The starting design is a 118-residue nanobody that sits against a PepSY domain-containing protein from Thalassospira, using its framework as well as its CDR loops.

Target sequence: MLKILAAVVALSTYGFLPTLASAEEVSCNAPKDQWQKPEALQTMLEAKGWKVKRIKTEDGCYEVYALDDKGERVETFFDPASLEAVNKKDGD

Starting nanobody: EVQLVESGGGLVQPGGSLRLSCAASDYTLSKYIMGWYRQAPGKGREFVAAINDKGKAAYADSVKGRFTISRDNSKNTVYLQMNSLRAEDTAVYYCAAESKSSIRWDYWGQGTQVTVSS

Here is the predicted structure of the unmutated complex.
């Protein structure tokens, strides 16, 4: 029963390690002297119809908490130099 | 599918002006958020300006007050008027388009070179 629960998880190490590792790939490596100000990122996102609530720095990226143009919560990471989204959901 | 073609790049003196155009091959630019990016040698791609489907514009701090993005939906064209050009504005300029449901730019042009040389 309890070992059976572990056996359910033991569908090989298949989702074990690779899934955890791949899900945590959030890194930005832009040199600090190339960073745009967070106000530029906020302005760009507001042009998209987003309402930005907070921008903070995390792991060399900007992390944005916002409402999208439909009013739904989004949490997205951006490269601080290019202002392009990181960790795309499209499965590329 | 949208194809974007930039034009209007060239060589210009510091302090000069240049107007870039971005023509869409397909009919309905009005559905898209449009933007301009640039990439100088040895640097990553840099946000320049964006304009939404209602005409509201946003600019990077480095170009605010000097550059103006506009759109003419009847001509399927977006413009970037660049005034008071500086050497640091030298780059390849890319037009980009994004549907409102996307969180990334869906379509990119091939770029047009702008060179500001004293």
């Amino acid at each position: 029963m309890l070992k059976i629960l572990a056996a359910v998880v033991a569908l090989s190490t298949y989702g074990f390690l690779p899934t955890l590792a791949s899900a945590e790939e959030v890194s930005c490596n832009a040199p600090k002297d190339q960073w745009q100000k967070p106000e530029a990122l906020q302005t760009m996102l507001e042009a998209k119809g987003w309402k930005v609530k907070r921008i903070k720095t995390e792991d060399g990226c900007y992390e944005v908490y916002a409402l999208d143009d439909k009013g739904e919560r989004v949490e997205t990471f951006f490269d601080p130099a290019s202002l392009e989204a990181v960790n795309k959901k499209d499965g590329d | 599918e949208v194809q974007l073609v930039e034009s209007g790049g060239g060589l210009v003196q510091p302090g000069g002006s240049l107007r870039l155009s971005c023509a869409a091959s397909d009919y309905t630019l009005s559905k898209y958020i449009m933007g301009w990016y640039r990439q100088a040698p040895g640097k990553g791609r840099e946000f320049v300006a964006a304009i939404n489907d209602k005409g509201k514009a946003a600019y990077a701090d480095s170009v605010k007050g000097r550059f103006t993005i506009s759109r003419d939906n009847s001509k399927n064209t977006v413009y970037l008027q660049m005034n008071s050009l500086r050497a640091e504005d030298t780059a390849v300029y890319y037009c980009a388009a994004e549907s409102k449901s996307s969180i990334r730019w869906d379509y990119w042009g091939q770029g047009t070179q702008v060179t500001v040389s004293s």

Numbering runs sequentially along each chain, not by an antibody scheme, and residues belong to the binder unless marked as the target's. All structures and binding effects here are computed, not measured.

The loops gather around a target helix. Ile33 in CDR1 rests against target Lys48, Glu98 in CDR3 forms a salt bridge with that lysine, and Asn52 and Ala58 in CDR2 meet target Ala47 and Thr43. Ile103 leans on target Trp50, and Arg104 pairs with target Asp92. In the framework, Tyr37 and Phe47 cover target Met44 and the loop from Ser82 to Glu84, while Arg45 and Asp61 form salt bridges with target Glu84 and Lys37.

Each step mutates the best design so far, called the reference.

Q: What do I33M, E98Q and S99L do together? Ile33 and Glu98 both touch target Lys48, while Ser99 has no steady partner.

A: Computed binding goes up, and this becomes the reference. Met33 lies against target Ala47 and Lys48, Gln98 replaces the salt bridge with a hydrogen bond, and Leu99 makes no lasting contact. Ile103 also gains target Ala85. Flexible methionine may fit the helix better, though the mutations cannot be credited separately.

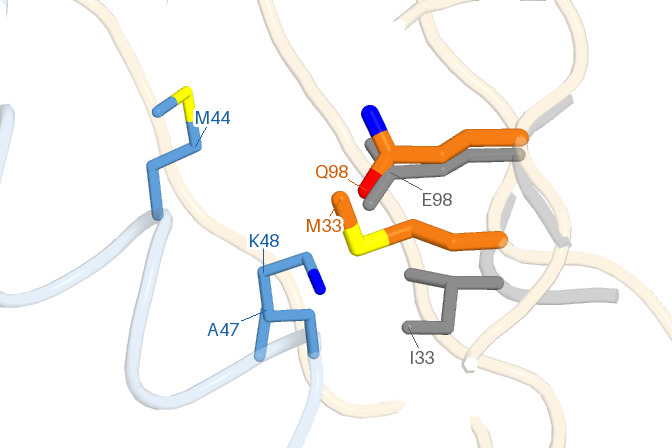
I33M and E98Q beside target Met44, Ala47 and Lys48, with old side chains gray, new ones orange and target residues blue. In every panel, a dashed line is a polar contact in that particular model; only those that persist from model to model count as bonds in the text.

Q: What about M33E and Q98D, which put acids where Met33 touches target Ala47 and Lys48 and Gln98 bonds to that lysine?

A: Computed binding goes down sharply, and no reliable pose emerges. Even near a lysine, trading a nonpolar contact for clustered negative charge may be costly.

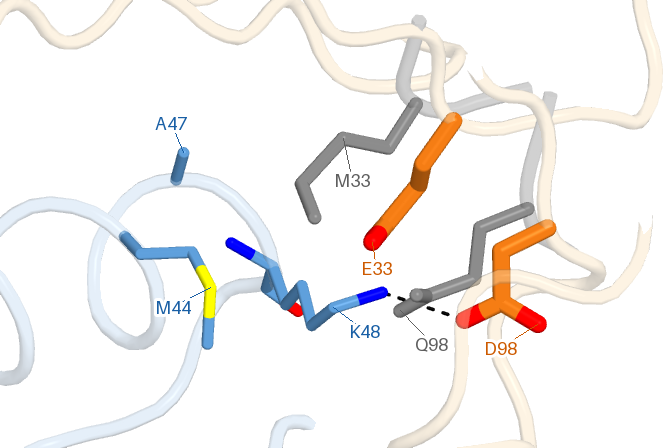
M33E and Q98D with target Met44, Ala47 and Lys48.

Q: Ala57 grazes target Thr43, and Ile103 rests on target Trp50 and Ala85. How do A57P and I103F fare?

A: The pair sends computed binding down. The binder cannot be placed with confidence, so contacts offer no explanation. Proline might strain CDR2, or phenylalanine might fit poorly in isoleucine's space.

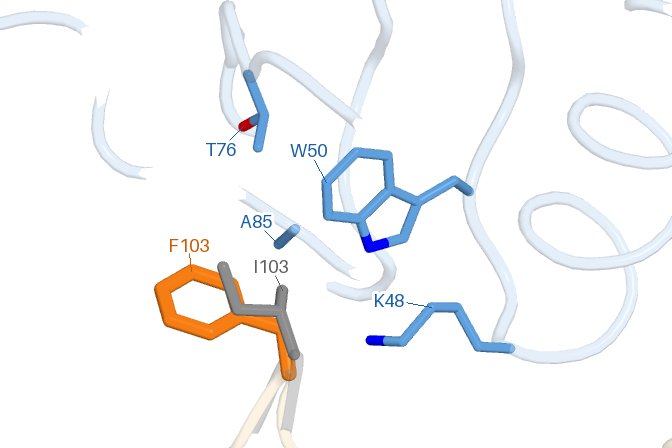
I103F, laid onto the earlier design's pose, with target Lys48, Trp50, Thr76 and Ala85.

Q: What follows from Y59Q and S102T? Tyr59 brushes target Ala40, and the backbone of Ser102 hydrogen-bonds to target Lys48.

A: Computed binding is about the same, so the reference stays. Both contacts persist, as one might expect when one is marginal and the other uses the backbone.

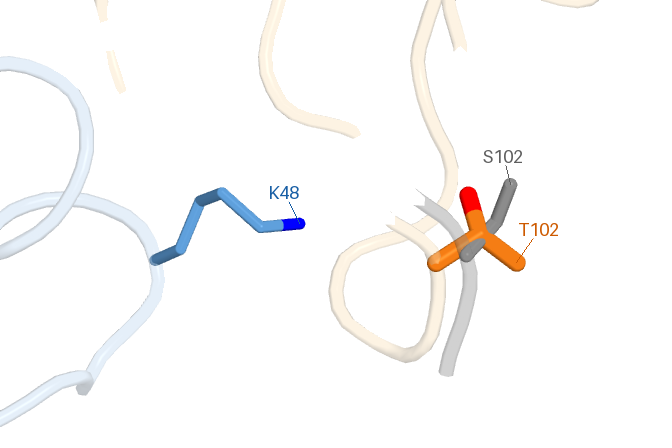
S102T next to target Lys48.

Q: Asn52 touches target Ala47 and hydrogen-bonds to its backbone, while Tyr59 skims target Ala40. What happens with N52D and Y59R?

A: Computed binding goes down. Arg59 still skims the target, and Asp52 keeps its contact but loses the hydrogen bond. Asparagine's amide can donate to a backbone carbonyl and charged aspartate cannot, which may explain the loss.

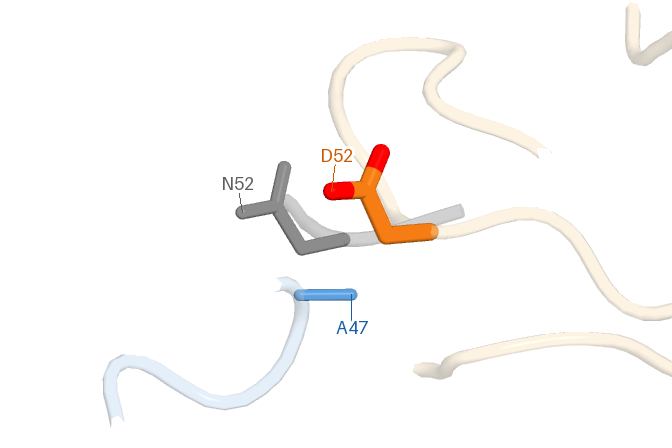
N52D next to target Ala47.

Q: How does the design take M33W, K56H and I103V? Met33 contacts target Ala47 and Lys48, Lys56 forms a salt bridge with target Glu46, and Ile103 meets target Trp50 and Ala85.

A: Computed binding falls steeply, leaving no dependable pose. Added bulk at 33, lost charge at 56 and a shorter side chain at 103 could each contribute.

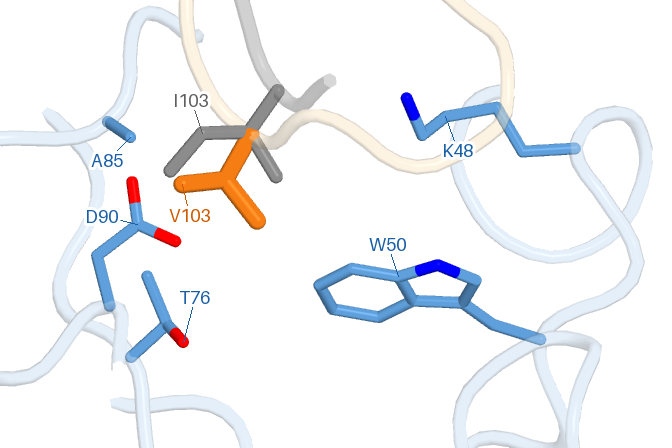
I103V among target Lys48, Trp50, Thr76, Ala85 and Asp90.

Q: And Y59W with K100R, where Tyr59 lightly touches target Ala40 and the Lys100 backbone bonds to target Lys48?

A: Computed binding holds roughly level, and neither mutation is kept. Both contacts survive, and Arg104 adds a hydrogen bond to target Asn87. Even tryptophan finds little to touch at 59, suggesting a peripheral position.

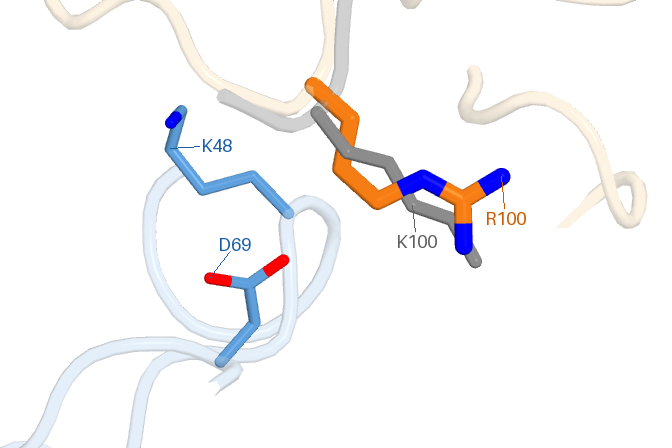
K100R with target Lys48 and Asp69.

Q: Ala57 just reaches target Thr43, and Gln98 hydrogen-bonds to target Lys48. What do A57T and Q98D bring?

A: There is little change in computed binding, and the reference stands. Thr57 remains marginal, Asp98 forms a salt bridge with the lysine, and the framework gains contacts with target Gln34, Ala81 and Glu84, all without clear benefit. Since Asp98 is tolerated here, the earlier loss with M33E probably comes from Glu33 or from combining the acids.

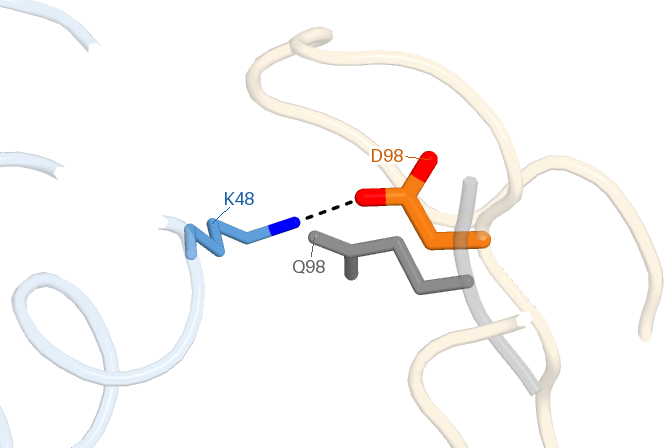
Q98D beside target Lys48.

Q: What is the effect of L29F and R104Y? Leu29 has no steady target contact, and in the reference Arg104 only grazes target Asn87.

A: Computed binding goes up, and both mutations carry forward. Tyr104 settles against target Ala85, while Lys43, Lys56 and Trp108 gain contacts with target Gln34, Ala47 and Glu84, respectively. A ring plausibly suits that small nonpolar surface better than arginine does. Phe29 has no steady partner but could help indirectly.

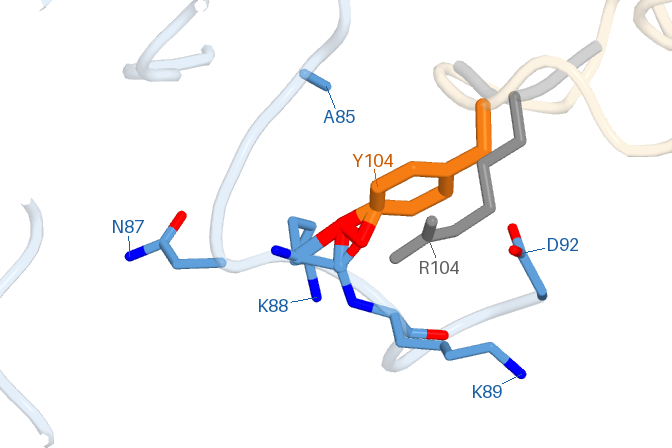
R104Y with target Ala85, Asn87, Lys88, Lys89 and Asp92.

Q: Ala58 nestles against target Thr43 and Met44, and Ser102 bonds through its backbone to target Lys48. Where do A58E and S102T lead?

A: Down goes computed binding. Thr102 keeps the bond, but Glu58 touches target Ala40 and Thr43, leaving Met44, and contacts with target Gln34 and Gln36 are lost as others form. S102T appears harmless in an earlier step, so the likelier cause is a long, charged side chain in a spot suited to alanine.

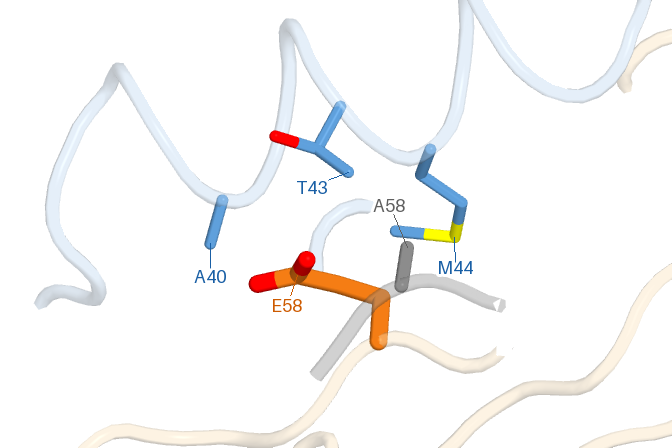
A58E beside target Ala40, Thr43 and Met44.

Q: What of Y59N and I103P, given Tyr59's faint contact with target Ala40 and Ile103's seat on target Trp50 and Ala85?

A: Computed binding goes down a long way. Asn59 loses touch, while Pro103 meets target Trp50, Thr76, Phe78 and Ala85. Despite that wider reach, Tyr37 loses its hydrogen bond to the backbone of target Ser82. Proline may reshape CDR3 and disturb how the framework sits.

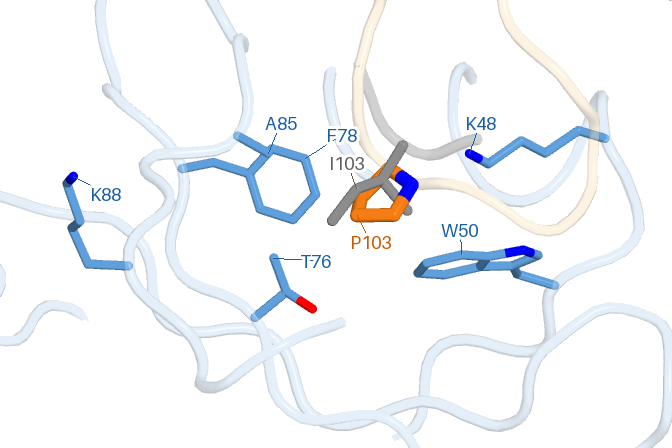
I103P among target Lys48, Trp50, Thr76, Phe78, Ala85 and Lys88.

Q: Asn52 hydrogen-bonds to target Ala47, Lys56 touches the same alanine, and Tyr104 covers target Ala85. How do N52M, K56E and Y104M compare?

A: They bring computed binding down. Met52 touches target Met44 and Ala47 without the hydrogen bond, Glu56 moves to target Thr43, and Met104 hardly reaches target Ala85. Met33 also loses target Lys48. The missing bond and ring are both plausible causes.

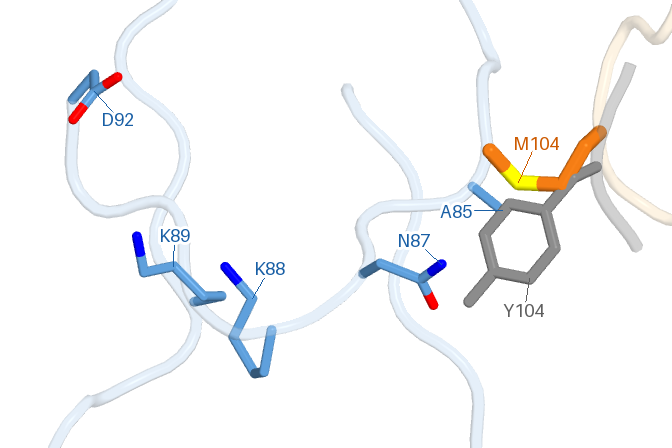
Y104M with target Ala85, Asn87, Lys88, Lys89 and Asp92.

Q: What if M33I and Y104R restore two starting residues? Met33 now lies against target Met44 and Lys48, and Tyr104 against target Ala85.

A: Computed binding drops far below the reference. Ile33 touches target Ala47 and Lys48, Arg104 only brushes target Asn87, and Asn52 loses its hydrogen bond. This suggests that Met33, Tyr104 or both contribute to the earlier gains.

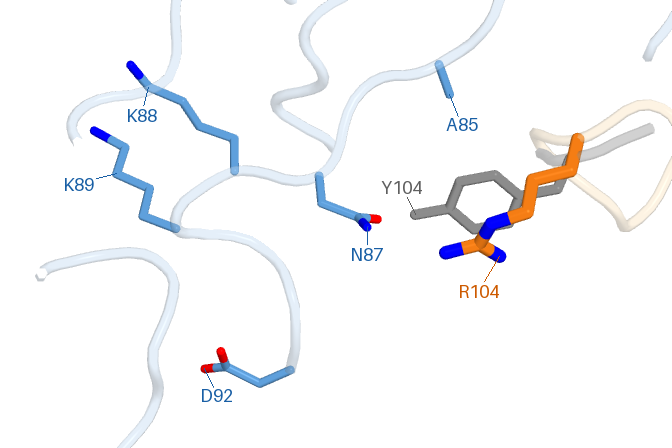
Y104R near target Ala85, Asn87, Lys88, Lys89 and Asp92.

Q: How do M33Y, N52L and Q98E play out? Met33 contacts target Met44 and Lys48, while Asn52 and Gln98 hydrogen-bond to target Ala47 and Lys48.

A: The result is a large fall in computed binding. Tyr33 touches target Lys48, Glu98 forms a salt bridge with it, and Leu52 spans target Met44, Ala47 and Lys48. However, the hydrogen bonds from positions 37, 52 and 102 disappear, perhaps because the new side chains shift the binder on the helix.

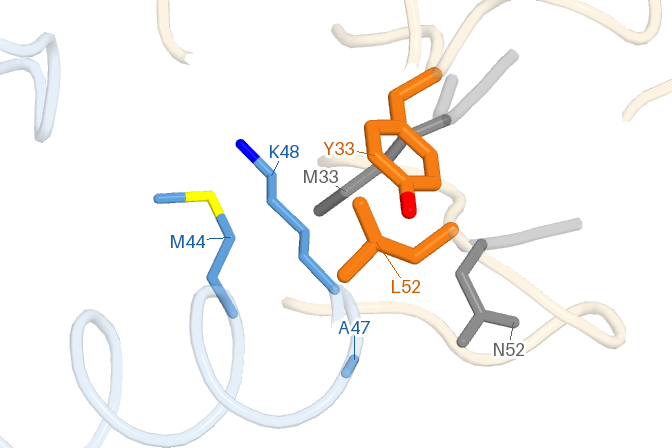
N52L and M33Y with target Met44, Ala47 and Lys48.

Q: Met33 rests on target Met44 and Lys48, and Asp106 has no regular partner. What comes of M33Q and D106Y?

A: Computed binding goes down heavily. Gln33 keeps the lysine but not target Met44, and Tyr106 makes no steady contact. Glutamine is about methionine's size but polar, so position 33 may need nonpolar character, although an indirect effect of Tyr106 remains possible.

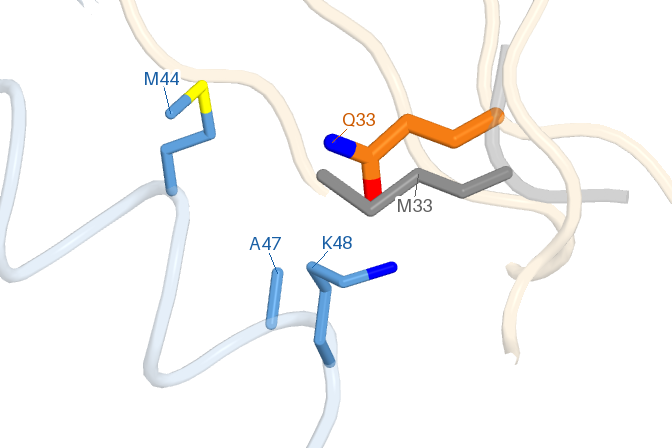
M33Q beside target Met44, Ala47 and Lys48.

Q: What happens with S30T and K100F? Ser30 lacks a steady contact, and Lys100 now only skims target Lys48 and Asp69.

A: This step moves computed binding up and becomes the reference. Phe100 lies against target Lys48 and hydrogen-bonds to it through the backbone, and Phe47 gains target Ser82. The ring may cover the lysine's hydrocarbon stem while removing a nearby like charge. Thr30 has no lasting contact, though its share is not tested separately.

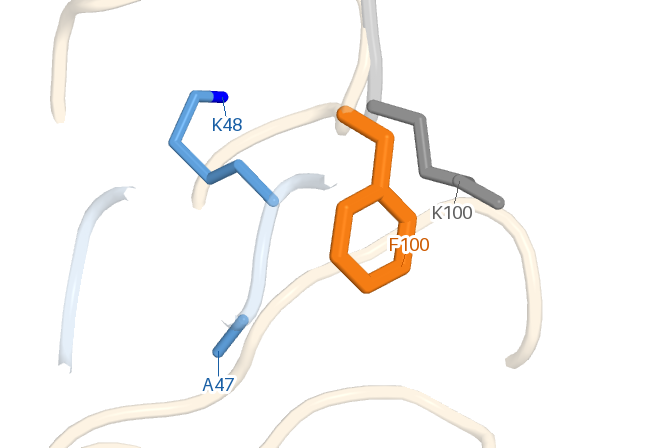
K100F next to target Ala47 and Lys48.

Q: Leu99 grazes target Lys48, and Phe100 both touches and bonds to it. What do L99V and F100Y change?

A: Computed binding is essentially unmoved, so the reference remains. Val99 has no steady contact, while Tyr100 reproduces phenylalanine's interactions. The added hydroxyl seems to matter little.

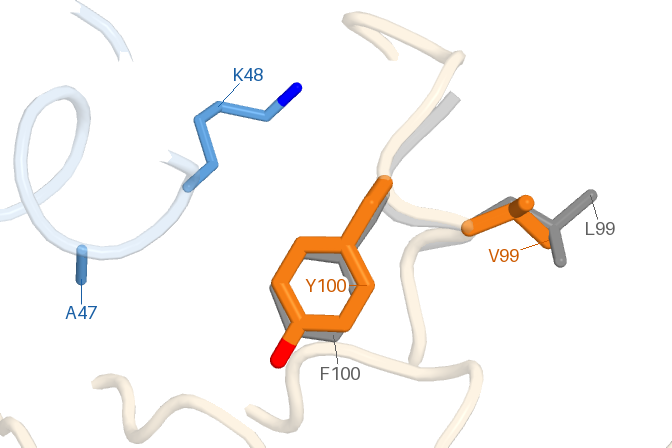
F100Y and L99V with target Ala47 and Lys48.

Q: How about N52L and S102W, where Asn52 bonds to the backbone of target Ala47 and the Ser102 backbone bonds to target Lys48?

A: Computed binding goes down by a wide margin. Trp102 keeps its bond, but Leu52 touches the alanine without one, and Lys56 and Phe100 no longer lie against the helix. Every step replacing Asn52 loses that bond and ranks lower, which suggests it matters, though tryptophan's bulk may also hurt.

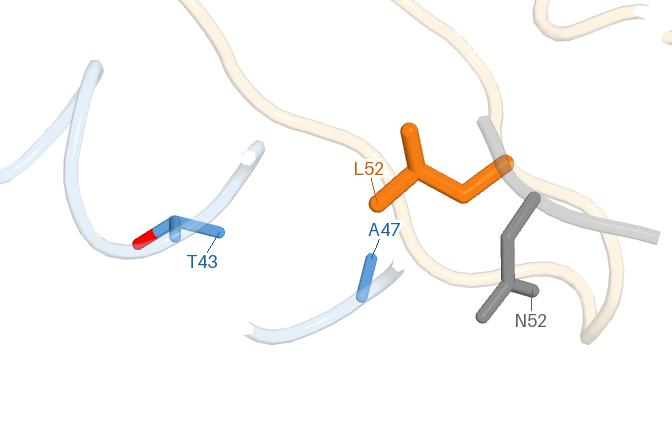
N52L beside target Thr43 and Ala47.

Q: Ala50 lightly contacts target Met44, and Ile103 sits against target Trp50 and Ala85. What do A50D and I103L do?

A: Computed binding goes down steeply, with no trustworthy pose to inspect. Aspartate may bury a charge beside the target's methionine, or leucine's different branching may spoil the fit.

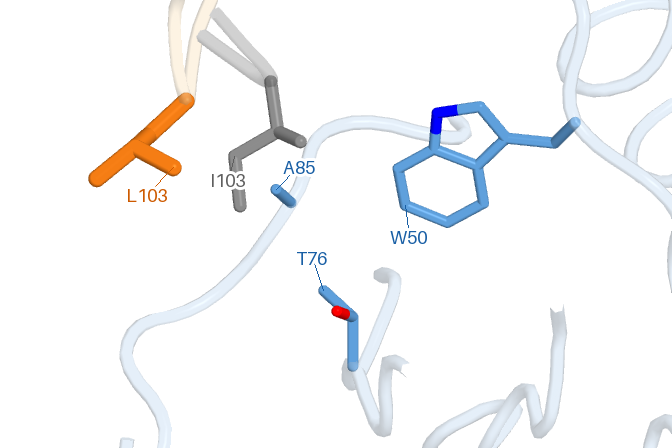
I103L, laid onto the earlier design's pose, with target Trp50, Thr76 and Ala85.

The best design overall carries L29F, S30T, I33M, E98Q, S99L, K100F and R104Y. Its computed binding is far above that of the start, and its interface is predicted with moderate confidence.

Final nanobody: EVQLVESGGGLVQPGGSLRLSCAASDYTFTKYMMGWYRQAPGKGREFVAAINDKGKAAYADSVKGRFTISRDNSKNTVYLQMNSLRAEDTAVYYCAAQLFSSIYWDYWGQGTQVTVSS

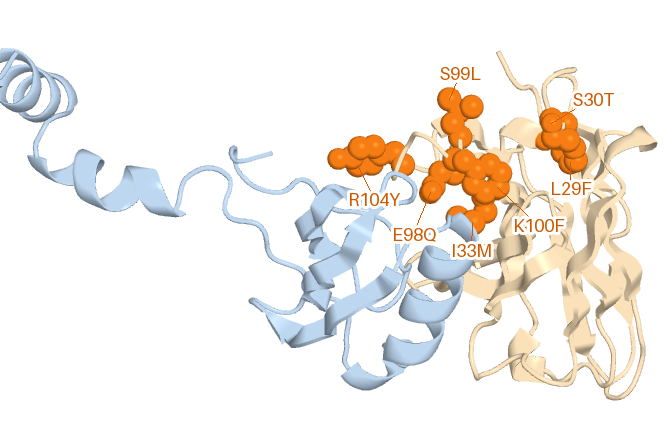
The whole final complex, with the target pale blue, the binder pale orange and side chains that differ from the start as orange spheres.

The predictions favor a binder that surrounds target Lys48 with nonpolar contacts and hydrogen bonds: flexible methionine at 33, an aromatic ring at 100, glutamine at 98 (aspartate is tolerated), and backbone bonds from 100 and 102. Along the same helix, they favor asparagine at 52 for the backbone of target Ala47, and small alanine at 58. Isoleucine at 103 and tyrosine at 104 cover the patch formed by target Trp50 and Ala85. The framework's aromatic Tyr37, Phe47 and Trp108 and charged Arg45 and Asp61 complete the modelled interface, though no step varies them.

Because the mutations come in groups, the warnings are inferences. The predictions argue against acids at 33, 50 and 58, polar or bulky replacements at 33, giving up the amide at 52 or the ring at 104, and reshaping position 103. They favor keeping the hydrogen bonds to the target's backbone over trading them for extra contacts or salt bridges.